# Fitting a helical minibinder to an HxlR-family regulator

The site on this target, an HxlR-family DNA-binding transcriptional regulator from Actinomycetes, poses a mixed chemical problem. Leucines lie among charged side chains, and beside them runs a stretch of glycine and alanine that offers little but backbone. A binder has to cover the nonpolar surface without stranding the polar groups around it. All structures and outcomes here are computed predictions; none comes from an experiment.

Target sequence: MPHRELDVDSLRPYCPYYAAAMDMLGRRWAATVLRALLGGATRFSDIAGAVPGMTDKLLSQRLKDLEADGLVERSVQPTTPVRIEYRLTPKGAALGKVLLELNRWALEWVELPADR

Starting binder, 90 residues: GSEEYEEAVRLTRRLAEKLSDPLRKEFYELQAENIEAMSARGQVSALRDQLEDLLMSAASAREEAGGDEEARSAAEEVMARARRLLAALQ

This is the structural model for those sequences.
Amino acid sequence: MPHRELDVDSLRPYCPYYAAAMDMLGRRWAATVLRALLGGATRFSDIAGAVPGMTDKLLSQRLKDLEADGLVERSVQPTTPVRIEYRLTPKGAALGKVLLELNRWALEWVELPADR
Amino acid sequence: GSEEYEEAVRLTRRLAEKLSDPLRKEFYELQAENIEAMSARGQVSALRDQLEDLLMSAASAREEAGGDEEARSAAEEVMARARRLLAALQ
């Protein structure tokens, strides 16, 4: 270490665990896809219906990203016809609990418009 | 009226009671809290979105129930109530 004292004002706070979690959740629609799975959606079409404004191409990419992060697993059911299902892994379910706490916080602190 | 939303809340909590997965139970308990809060605050656009989400979530729960008749029936009641409320909001 140099003998000069570090300039505290030049330091930037950083937590690699927090940053990694935000990288997972911060992709457009990623948290919303996780929430759909938390609610029990398992088929691509059901997940797509739960996330208005997301294209099928983007949903496909988000599911691949979530799978690569170990949050979601894709399985092929041996049915006729073949059925593809997406489910939260244990890691994904643990993150799902955080999303539920975010909803509780939002009920207290976020003001939504009162429409007529 | 407010009785319609109170019934939706009650049915959603009943669905949570019939599910075995604690995370799924908590998910539906929170949906009931959302409806209750949005209804009390007169948040009609938010209620419409929440009821559509609930309808889709309950449909998933019904399919997942398989032979669990109690869970299946509870999910169907939620779906029917959500559909009625959505129709009334149009």
């Amino acid at each position: 270490m140099p003998h000069r004292e570090l300039d505290v004002d030049s330091l930037r706070p950083y937590c690699p665990y927090y940053a990694a979690a935000m990288d997972m959740l911060g992709r457009r629609w990623a948290a919303t896809v996780l929430r759909a799975l938390l609610g029990g959606a398992t088929r691509f079409s059901d997940i797509a219906g739960a996330v208005p404004g997301m294209t099928d191409k983007l949903l496909s990419q988000r599911l691949k990203d979530l799978e690569a992060d170990g949050l979601v697993e894709r399985s092929v059911q041996p049915t006729t016809p073949v059925r593809i299902e997406y489910r939260l892994t244990p890691k994904g379910a643990a993150l799902g609990k955080v999303l539920l706490e975010l909803n509780r916080w939002a009920l207290e602190w976020v003001e939504l418009p009162a429409d007529r | 009226g407010s009785e319609e939303y109170e019934e939706a809340v009650r049915l959603t909590r009943r669905l949570a009671e019939k599910l075995s997965d604690p995370l799924r139970k908590e998910f539906y308990e929170l949906q009931a809290e959302n409806i209750e809060a949005m209804s009390a605050r007169g948040q009609v656009s938010a209620l419409r979105d929440q009821l559509e989400d609930l309808l889709m979530s309950a449909a998933s729960a019904r399919e997942e129930a398989g032979g669990d008749e109690e869970a299946r029936s509870a999910a169907e009641e939620v779906m029917a109530r959500a559909r009625r409320l959505l129709a009334a909001l149009q």

The binder's second helix lies across target Leu38 and Leu100, near Arg35 and Arg104. Its third helix reaches from target Asp115 to Gly40. Each mutant is made from the baseline, the best design so far, and compared with it.

## Phenylalanine in place of Ser60

Binder Ser60, in the third helix, rests against target Gly40. Relative to the baseline, the mutant with phenylalanine here is predicted to bind better.

The ring extends over target Gly40, Ala41 and Asp46, plausibly covering a shallow surface that serine is too small to fill. Binder Arg24 also takes over from Tyr28 in hydrogen bonding to the backbone of target Gly39. Phe60 is carried forward.

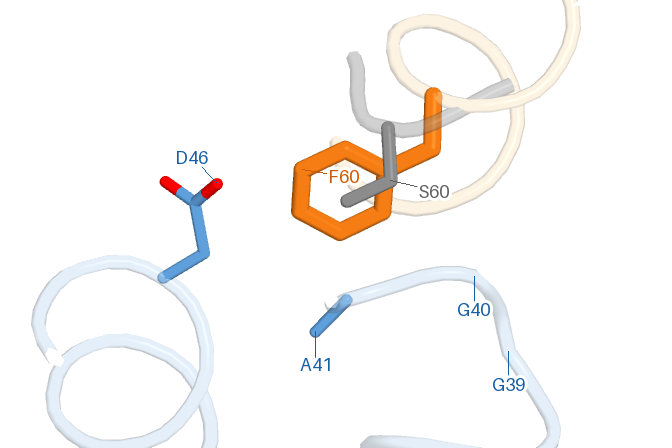
Phenylalanine (orange) in place of Ser60 (gray), with target Gly39, Gly40, Ala41 and Asp46 in blue. Each close-up shows one of several predicted models, with close polar atoms joined by dashes; the text counts only contacts that most of the models share.

## Serine in place of Glu64, valine in place of Ala71

Binder Glu64 now only grazes target Gly40, and binder Ala71, in the fourth helix, has no persistent target contact. Together, these replacements are expected to weaken the complex greatly.

Neither new residue engages the target, and binder Arg24 and Ser57 lose their hold on target Gly39. The contacts do not show which replacement is responsible, and neither is kept.

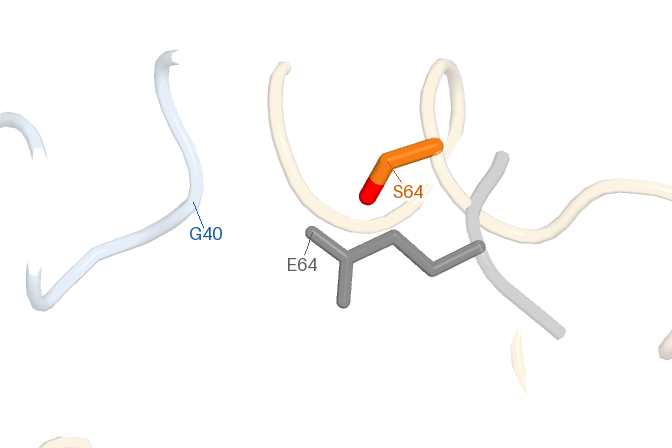
Serine in place of Glu64, with target Gly40.

## Glutamine in place of Glu26

Binder Glu26, in the second helix, lies against target Leu100 and forms a salt bridge with Arg104, close to the like charge of Glu101. The glutamine mutant is predicted to bind less tightly than the baseline.

Gln26 merely brushes target Lys97 and Leu100, and hydrogen bonds from binder Gln31 and Asn34 disappear. The salt bridge seems worth more than relief from the nearby repulsion. Glutamine is not adopted.

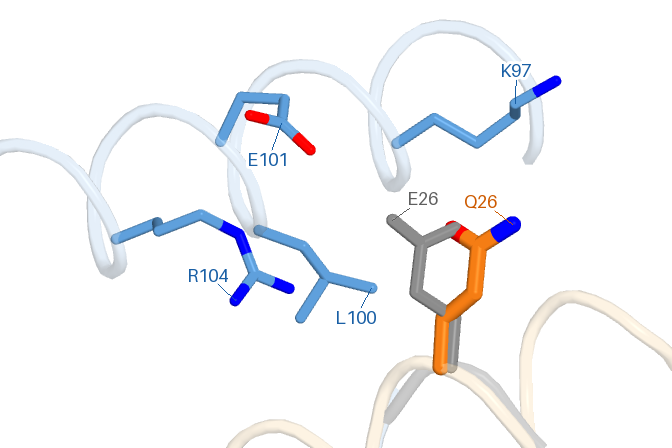
Glutamine in place of Glu26, with target Lys97, Leu100, Glu101 and Arg104.

## Aspartate in place of Glu26, valine in place of Leu30

Binder Glu26 pairs with target Arg104, while Leu30, a turn along the binder helix, touches target Leu100 and Asn103. Against the baseline, this mutant is computed to bind far better.

Asp26 preserves the salt bridge, Val30 adds target Arg104 to the leucine's contacts, and binder Phe27 now reaches target Leu100. Shorter side chains may let the helix settle closer, though neither can be credited alone. Both enter the baseline.

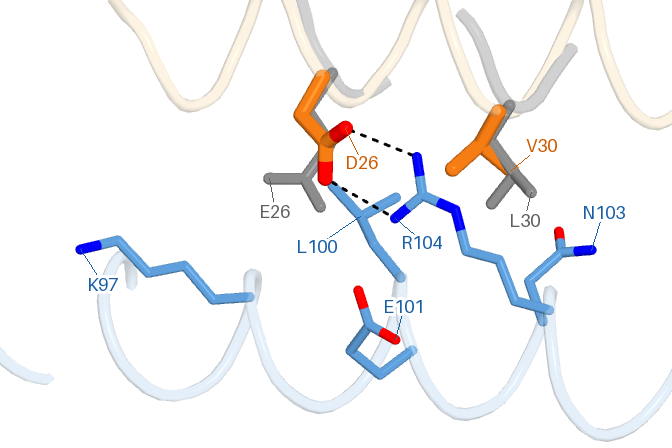
Aspartate in place of Glu26 and valine in place of Leu30, with target Leu100, Glu101, Asn103 and Arg104.

## Histidine in place of Ser45

Early in the third helix, binder Ser45 hydrogen bonds to target Asp115 through both backbone and side chain. Histidine here is expected to leave the strength of the complex about unchanged.

His45 leans on Asp115 without those bonds, so either packing compensates or the bonds contribute little. Serine stays.

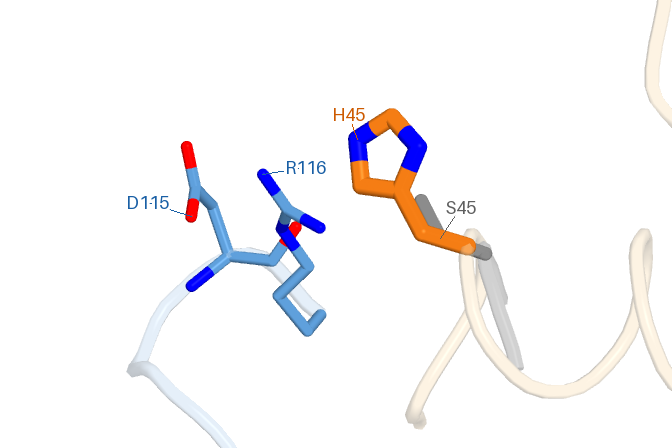
Histidine in place of Ser45, with target Asp115 and Arg116.

## Tryptophan in place of Val30, tyrosine in place of Ser57

Binder Val30 sits among target Leu100, Asn103 and Arg104, and binder Ser57, in the third helix, skims target Gly39. The mutant's modelled complex is much less tight than that of the baseline.

Trp30 reaches target Arg35 and hydrogen bonds to Asn103, while Tyr57 covers target Ala36 and Gly39. However, binder Asp26 loses its salt bridge and Phe27 leaves target Arg35. The added bulk appears to displace useful interactions, and the baseline stands.

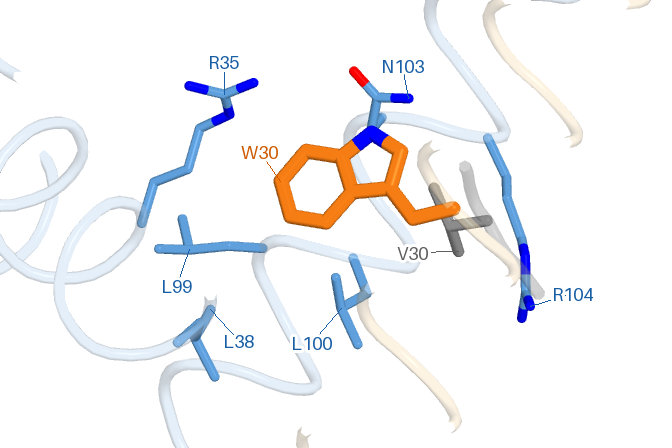
Tryptophan in place of Val30, with target Arg35, Leu100, Asn103 and Arg104.

## Arginine in place of Met56, glutamine in place of Glu64

Along the binder's third helix, Met56 touches target Ala50 and Glu64 just reaches target Gly40. Compared with the baseline, this pair is predicted to improve binding.

Arg56 keeps the Ala50 contact, and Gln64 hydrogen bonds to the Gly40 backbone. Binder Arg24 and Ser57 gain bonds to the backbone of target Leu38 and Gly39, respectively. An amide can donate a hydrogen bond where a carboxylate cannot, which may help, but its effect is not isolated. Both replacements are kept.

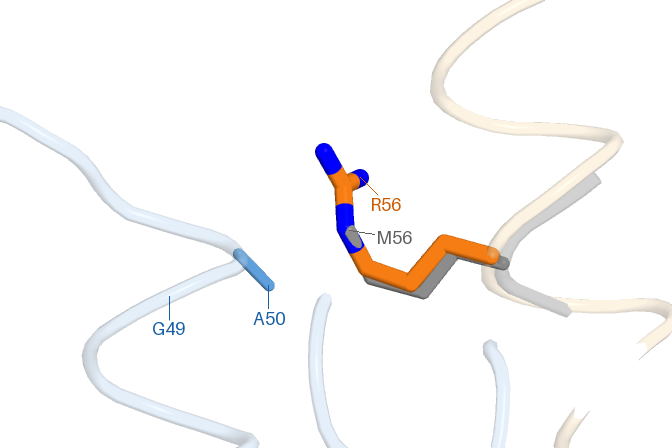
Arginine in place of Met56, with target Gly49 and Ala50.

## Arginine in place of Phe27, glycine in place of Gln64

Binder Phe27 nestles among target Arg35, Leu38, Gly39 and Leu100, and binder Gln64 bonds to target Gly40. These replacements are expected to weaken the complex severely.

Arg27 occupies much the same patch but brings positive charge beside target Arg35. Gly64 loses the backbone bond, and glycine generally destabilizes helices. Either change could be costly, and both are dropped.

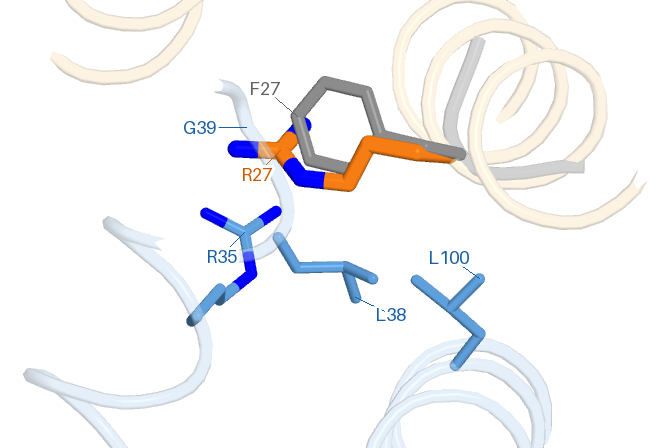
Arginine in place of Phe27, with target Arg35, Leu38, Gly39 and Leu100.

## Glutamine in place of Ser45

Binder Ser45 still makes its hydrogen bonds to target Asp115. The glutamine mutant is predicted to bind about as tightly as the baseline.

Gln45 hardly meets Asp115, while binder Gln31 gains a hydrogen bond to target Arg35 and binder Glu63 a salt bridge to target Arg43. As with histidine, the serine's bonds look dispensable. The baseline is unchanged.

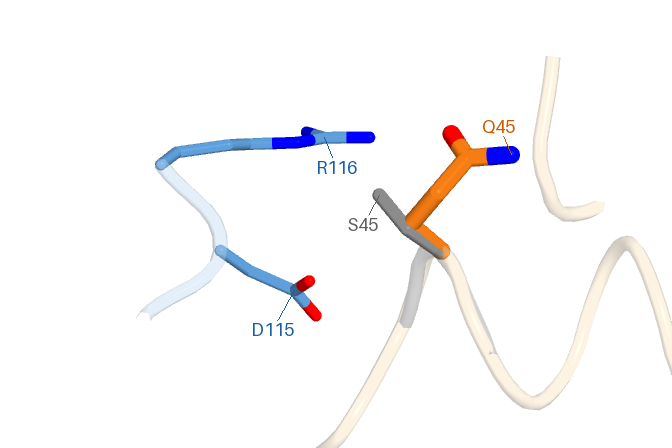
Glutamine in place of Ser45, with target Asp115 and Arg116.

## Serine in place of Arg24, histidine in place of Ser45

Binder Arg24, in the second helix, bonds to the backbone of target Leu38 and Gly39, and binder Ser45 to target Asp115. Relative to the baseline, this mutant's computed binding is about the same.

Ser24 makes no lasting contact, and His45 retains a bond through its backbone. Since histidine alone changes little, the arginine's bonds seem not to be essential. Neither replacement is carried forward.

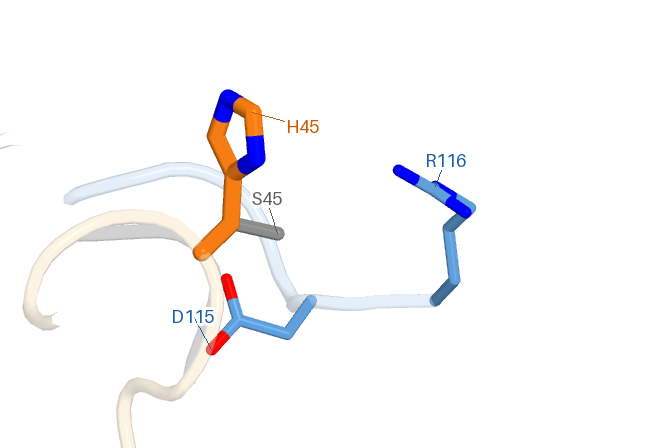
Histidine in place of Ser45, with target Asp115 and Arg116.

## Aspartate in place of Glu29, arginine in place of Val44

Binder Glu29 has only a glancing contact with target Arg104, and binder Val44 bonds through its backbone to target Asp115. The pair is expected to leave binding essentially unchanged.

Asp29 remains peripheral and Arg44 makes the same backbone bond, although binder Arg24 loses its bond to target Leu38. Presumably neither replaced side chain contributes much. The baseline stays.

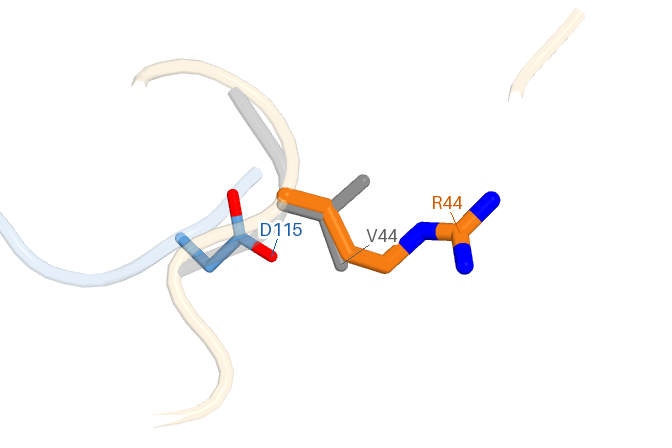
Arginine in place of Val44, with target Asp115.

## Arginine in place of Glu33

Binder Glu33, in the second helix, lies against target Arg104 and forms a salt bridge with it. The mutant complex is computed to be far weaker than the baseline.

Arg33 loses Arg104 and only brushes target Leu107. This single replacement suggests that the acid matters, though a charge reversal cannot separate lost attraction from added repulsion. Glu33 remains.

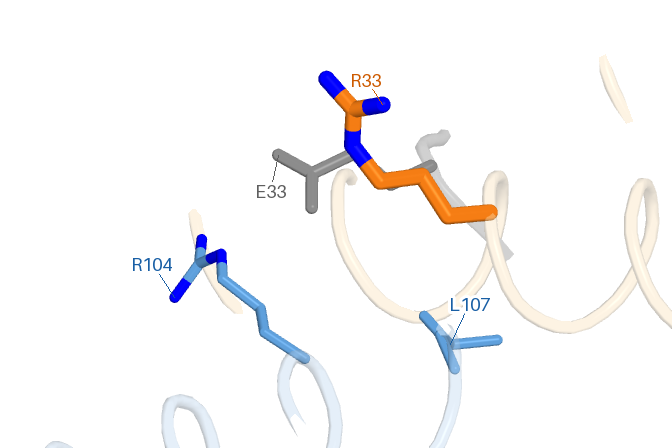
Arginine in place of Glu33, with target Arg104 and Leu107.

## Lysine in place of Arg24, phenylalanine in place of Arg56

Binder Arg24 bonds to the backbone of target Leu38 and Gly39, while binder Arg56 rests on target Ala50. Relative to the baseline, this mutant is predicted to bind worse.

Lys24 keeps only the Leu38 bond, and Phe56 still touches Ala50. Binder Ser57 loses its bond to target Gly39, and binder Glu33 its packing against target Arg104. Because serine appears tolerated at position 24, Phe56 or these indirect losses may matter more than the lysine's missing bond. Neither replacement is kept.

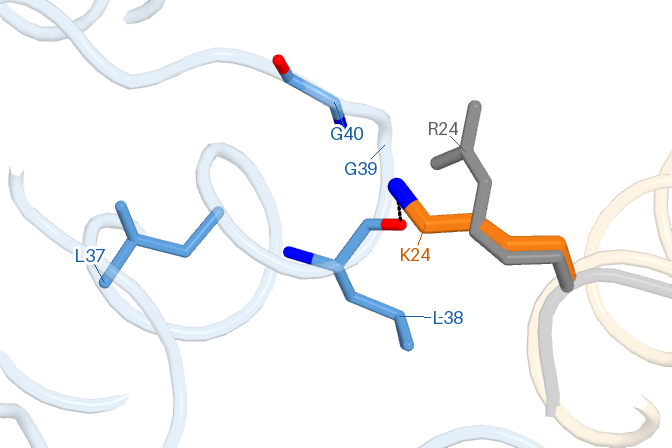
Lysine in place of Arg24, with target Leu37, Leu38, Gly39 and Gly40.

## Tryptophan in place of Val30, lysine in place of Val44

Binder Val30 contacts target Leu100, Asn103 and Arg104, and the backbone of binder Val44 bonds to target Asp115. These replacements are expected to weaken the complex sharply.

Lys44 preserves that bond. Trp30 again reaches target Arg35 as binder Phe27 loses it, and binder Glu33 and Asn34 lose packing on target Arg104 and Leu107, respectively. Both tryptophan mutants point to crowding at position 30, although neither tests it alone. The baseline holds.

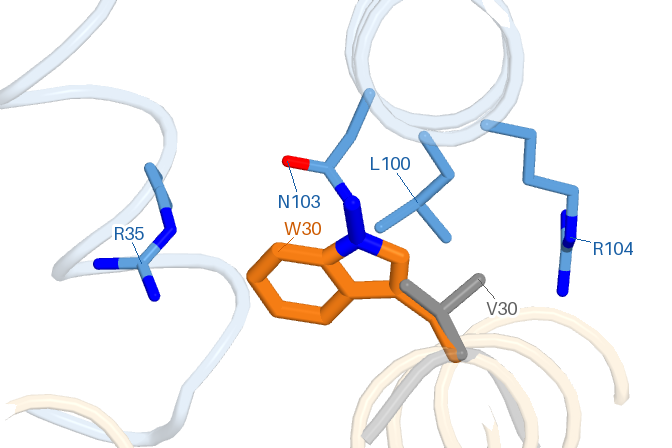
Tryptophan in place of Val30, with target Arg35, Leu100, Asn103 and Arg104.

## Arginine in place of Glu33, leucine in place of Asn34

Binder Glu33 pairs with target Arg104, and its neighbor Asn34 hydrogen bonds to target Asn103 while touching Leu107. The mutant is predicted to bind far less tightly than the baseline.

Arg33 now sits near the like charge of Arg104, and Leu34 keeps Leu107 but loses the hydrogen bond. The charge reversal is predicted to be very costly by itself, so the leucine's share is unknown. Both are set aside.

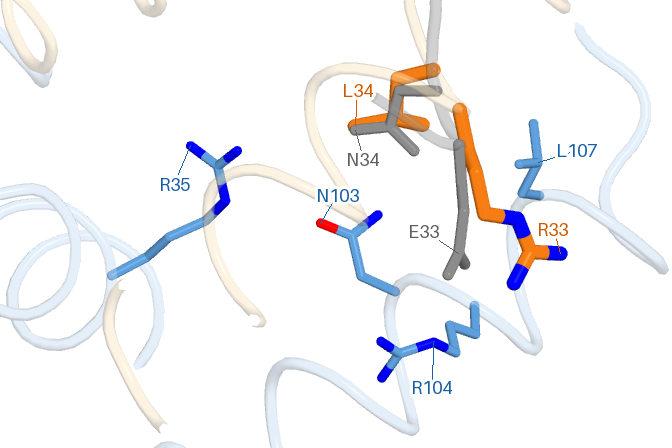
Arginine in place of Glu33 and leucine in place of Asn34, with target Arg35, Asn103, Arg104 and Leu107.

## Threonine in place of Ser57, proline in place of Glu69

Binder Ser57 bonds to the backbone of target Gly39, and binder Glu69, in the fourth helix, has no regular partner on the target. Compared with the baseline, this mutant is expected to bind about equally well.

Thr57 trades the bond for packing against Gly39, Pro69 stays clear of the target, and binder Gln31 gains a bond to target Arg35. These small changes may balance out, and neither replacement is adopted.

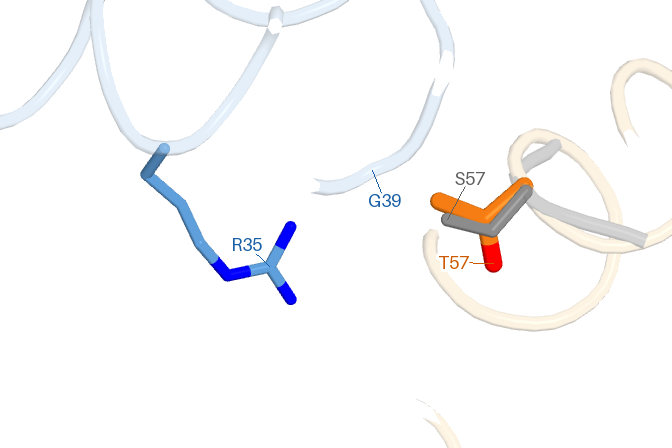
Threonine in place of Ser57, with target Arg35 and Gly39.

## What this target wants from a binder

The best design has aspartate in place of Glu26, valine in place of Leu30, arginine in place of Met56, phenylalanine in place of Ser60 and glutamine in place of Glu64. It is predicted to bind far better than the starting design, and its interface is modelled with confidence.

Final binder: GSEEYEEAVRLTRRLAEKLSDPLRKDFYEVQAENIEAMSARGQVSALRDQLEDLLRSAAFAREQAGGDEEARSAAEEVMARARRLLAALQ

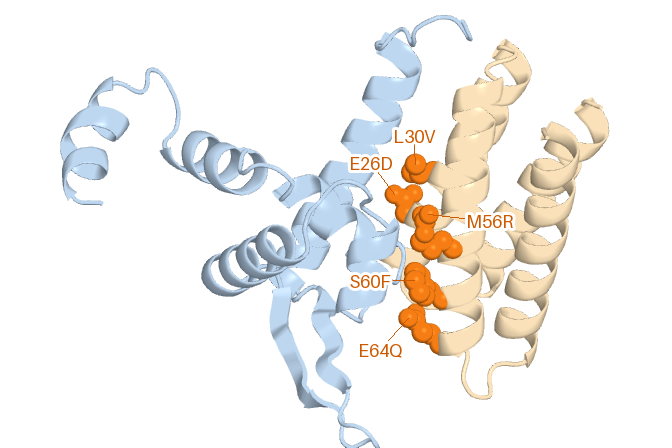
The whole final complex, with the target pale blue, the binder pale orange and side chains that differ from the start as orange spheres.

On the binder's second helix, the predictions favor acids at positions 26 and 33, both paired with target Arg104. Between them they favor a nonpolar center, with phenylalanine at 27 over target Leu38 and Leu100 and a compact side chain such as valine at 30.

On the third helix, they favor an aromatic ring at 60 over target Gly40 and Ala41. Arginine at 56 and a glutamine at 64 that bonds to target backbone are favored together, with their separate contributions unresolved. Binder positions 44 and 45, beside target Asp115, appear tolerant of different side chains.

The predictions argue most directly against neutralizing binder position 26 or making 33 positive. Less directly, since the evidence comes from paired replacements, they discourage tryptophan at 30, a positive charge at 27 beside target Arg35, and cutting position 64 back to serine or glycine.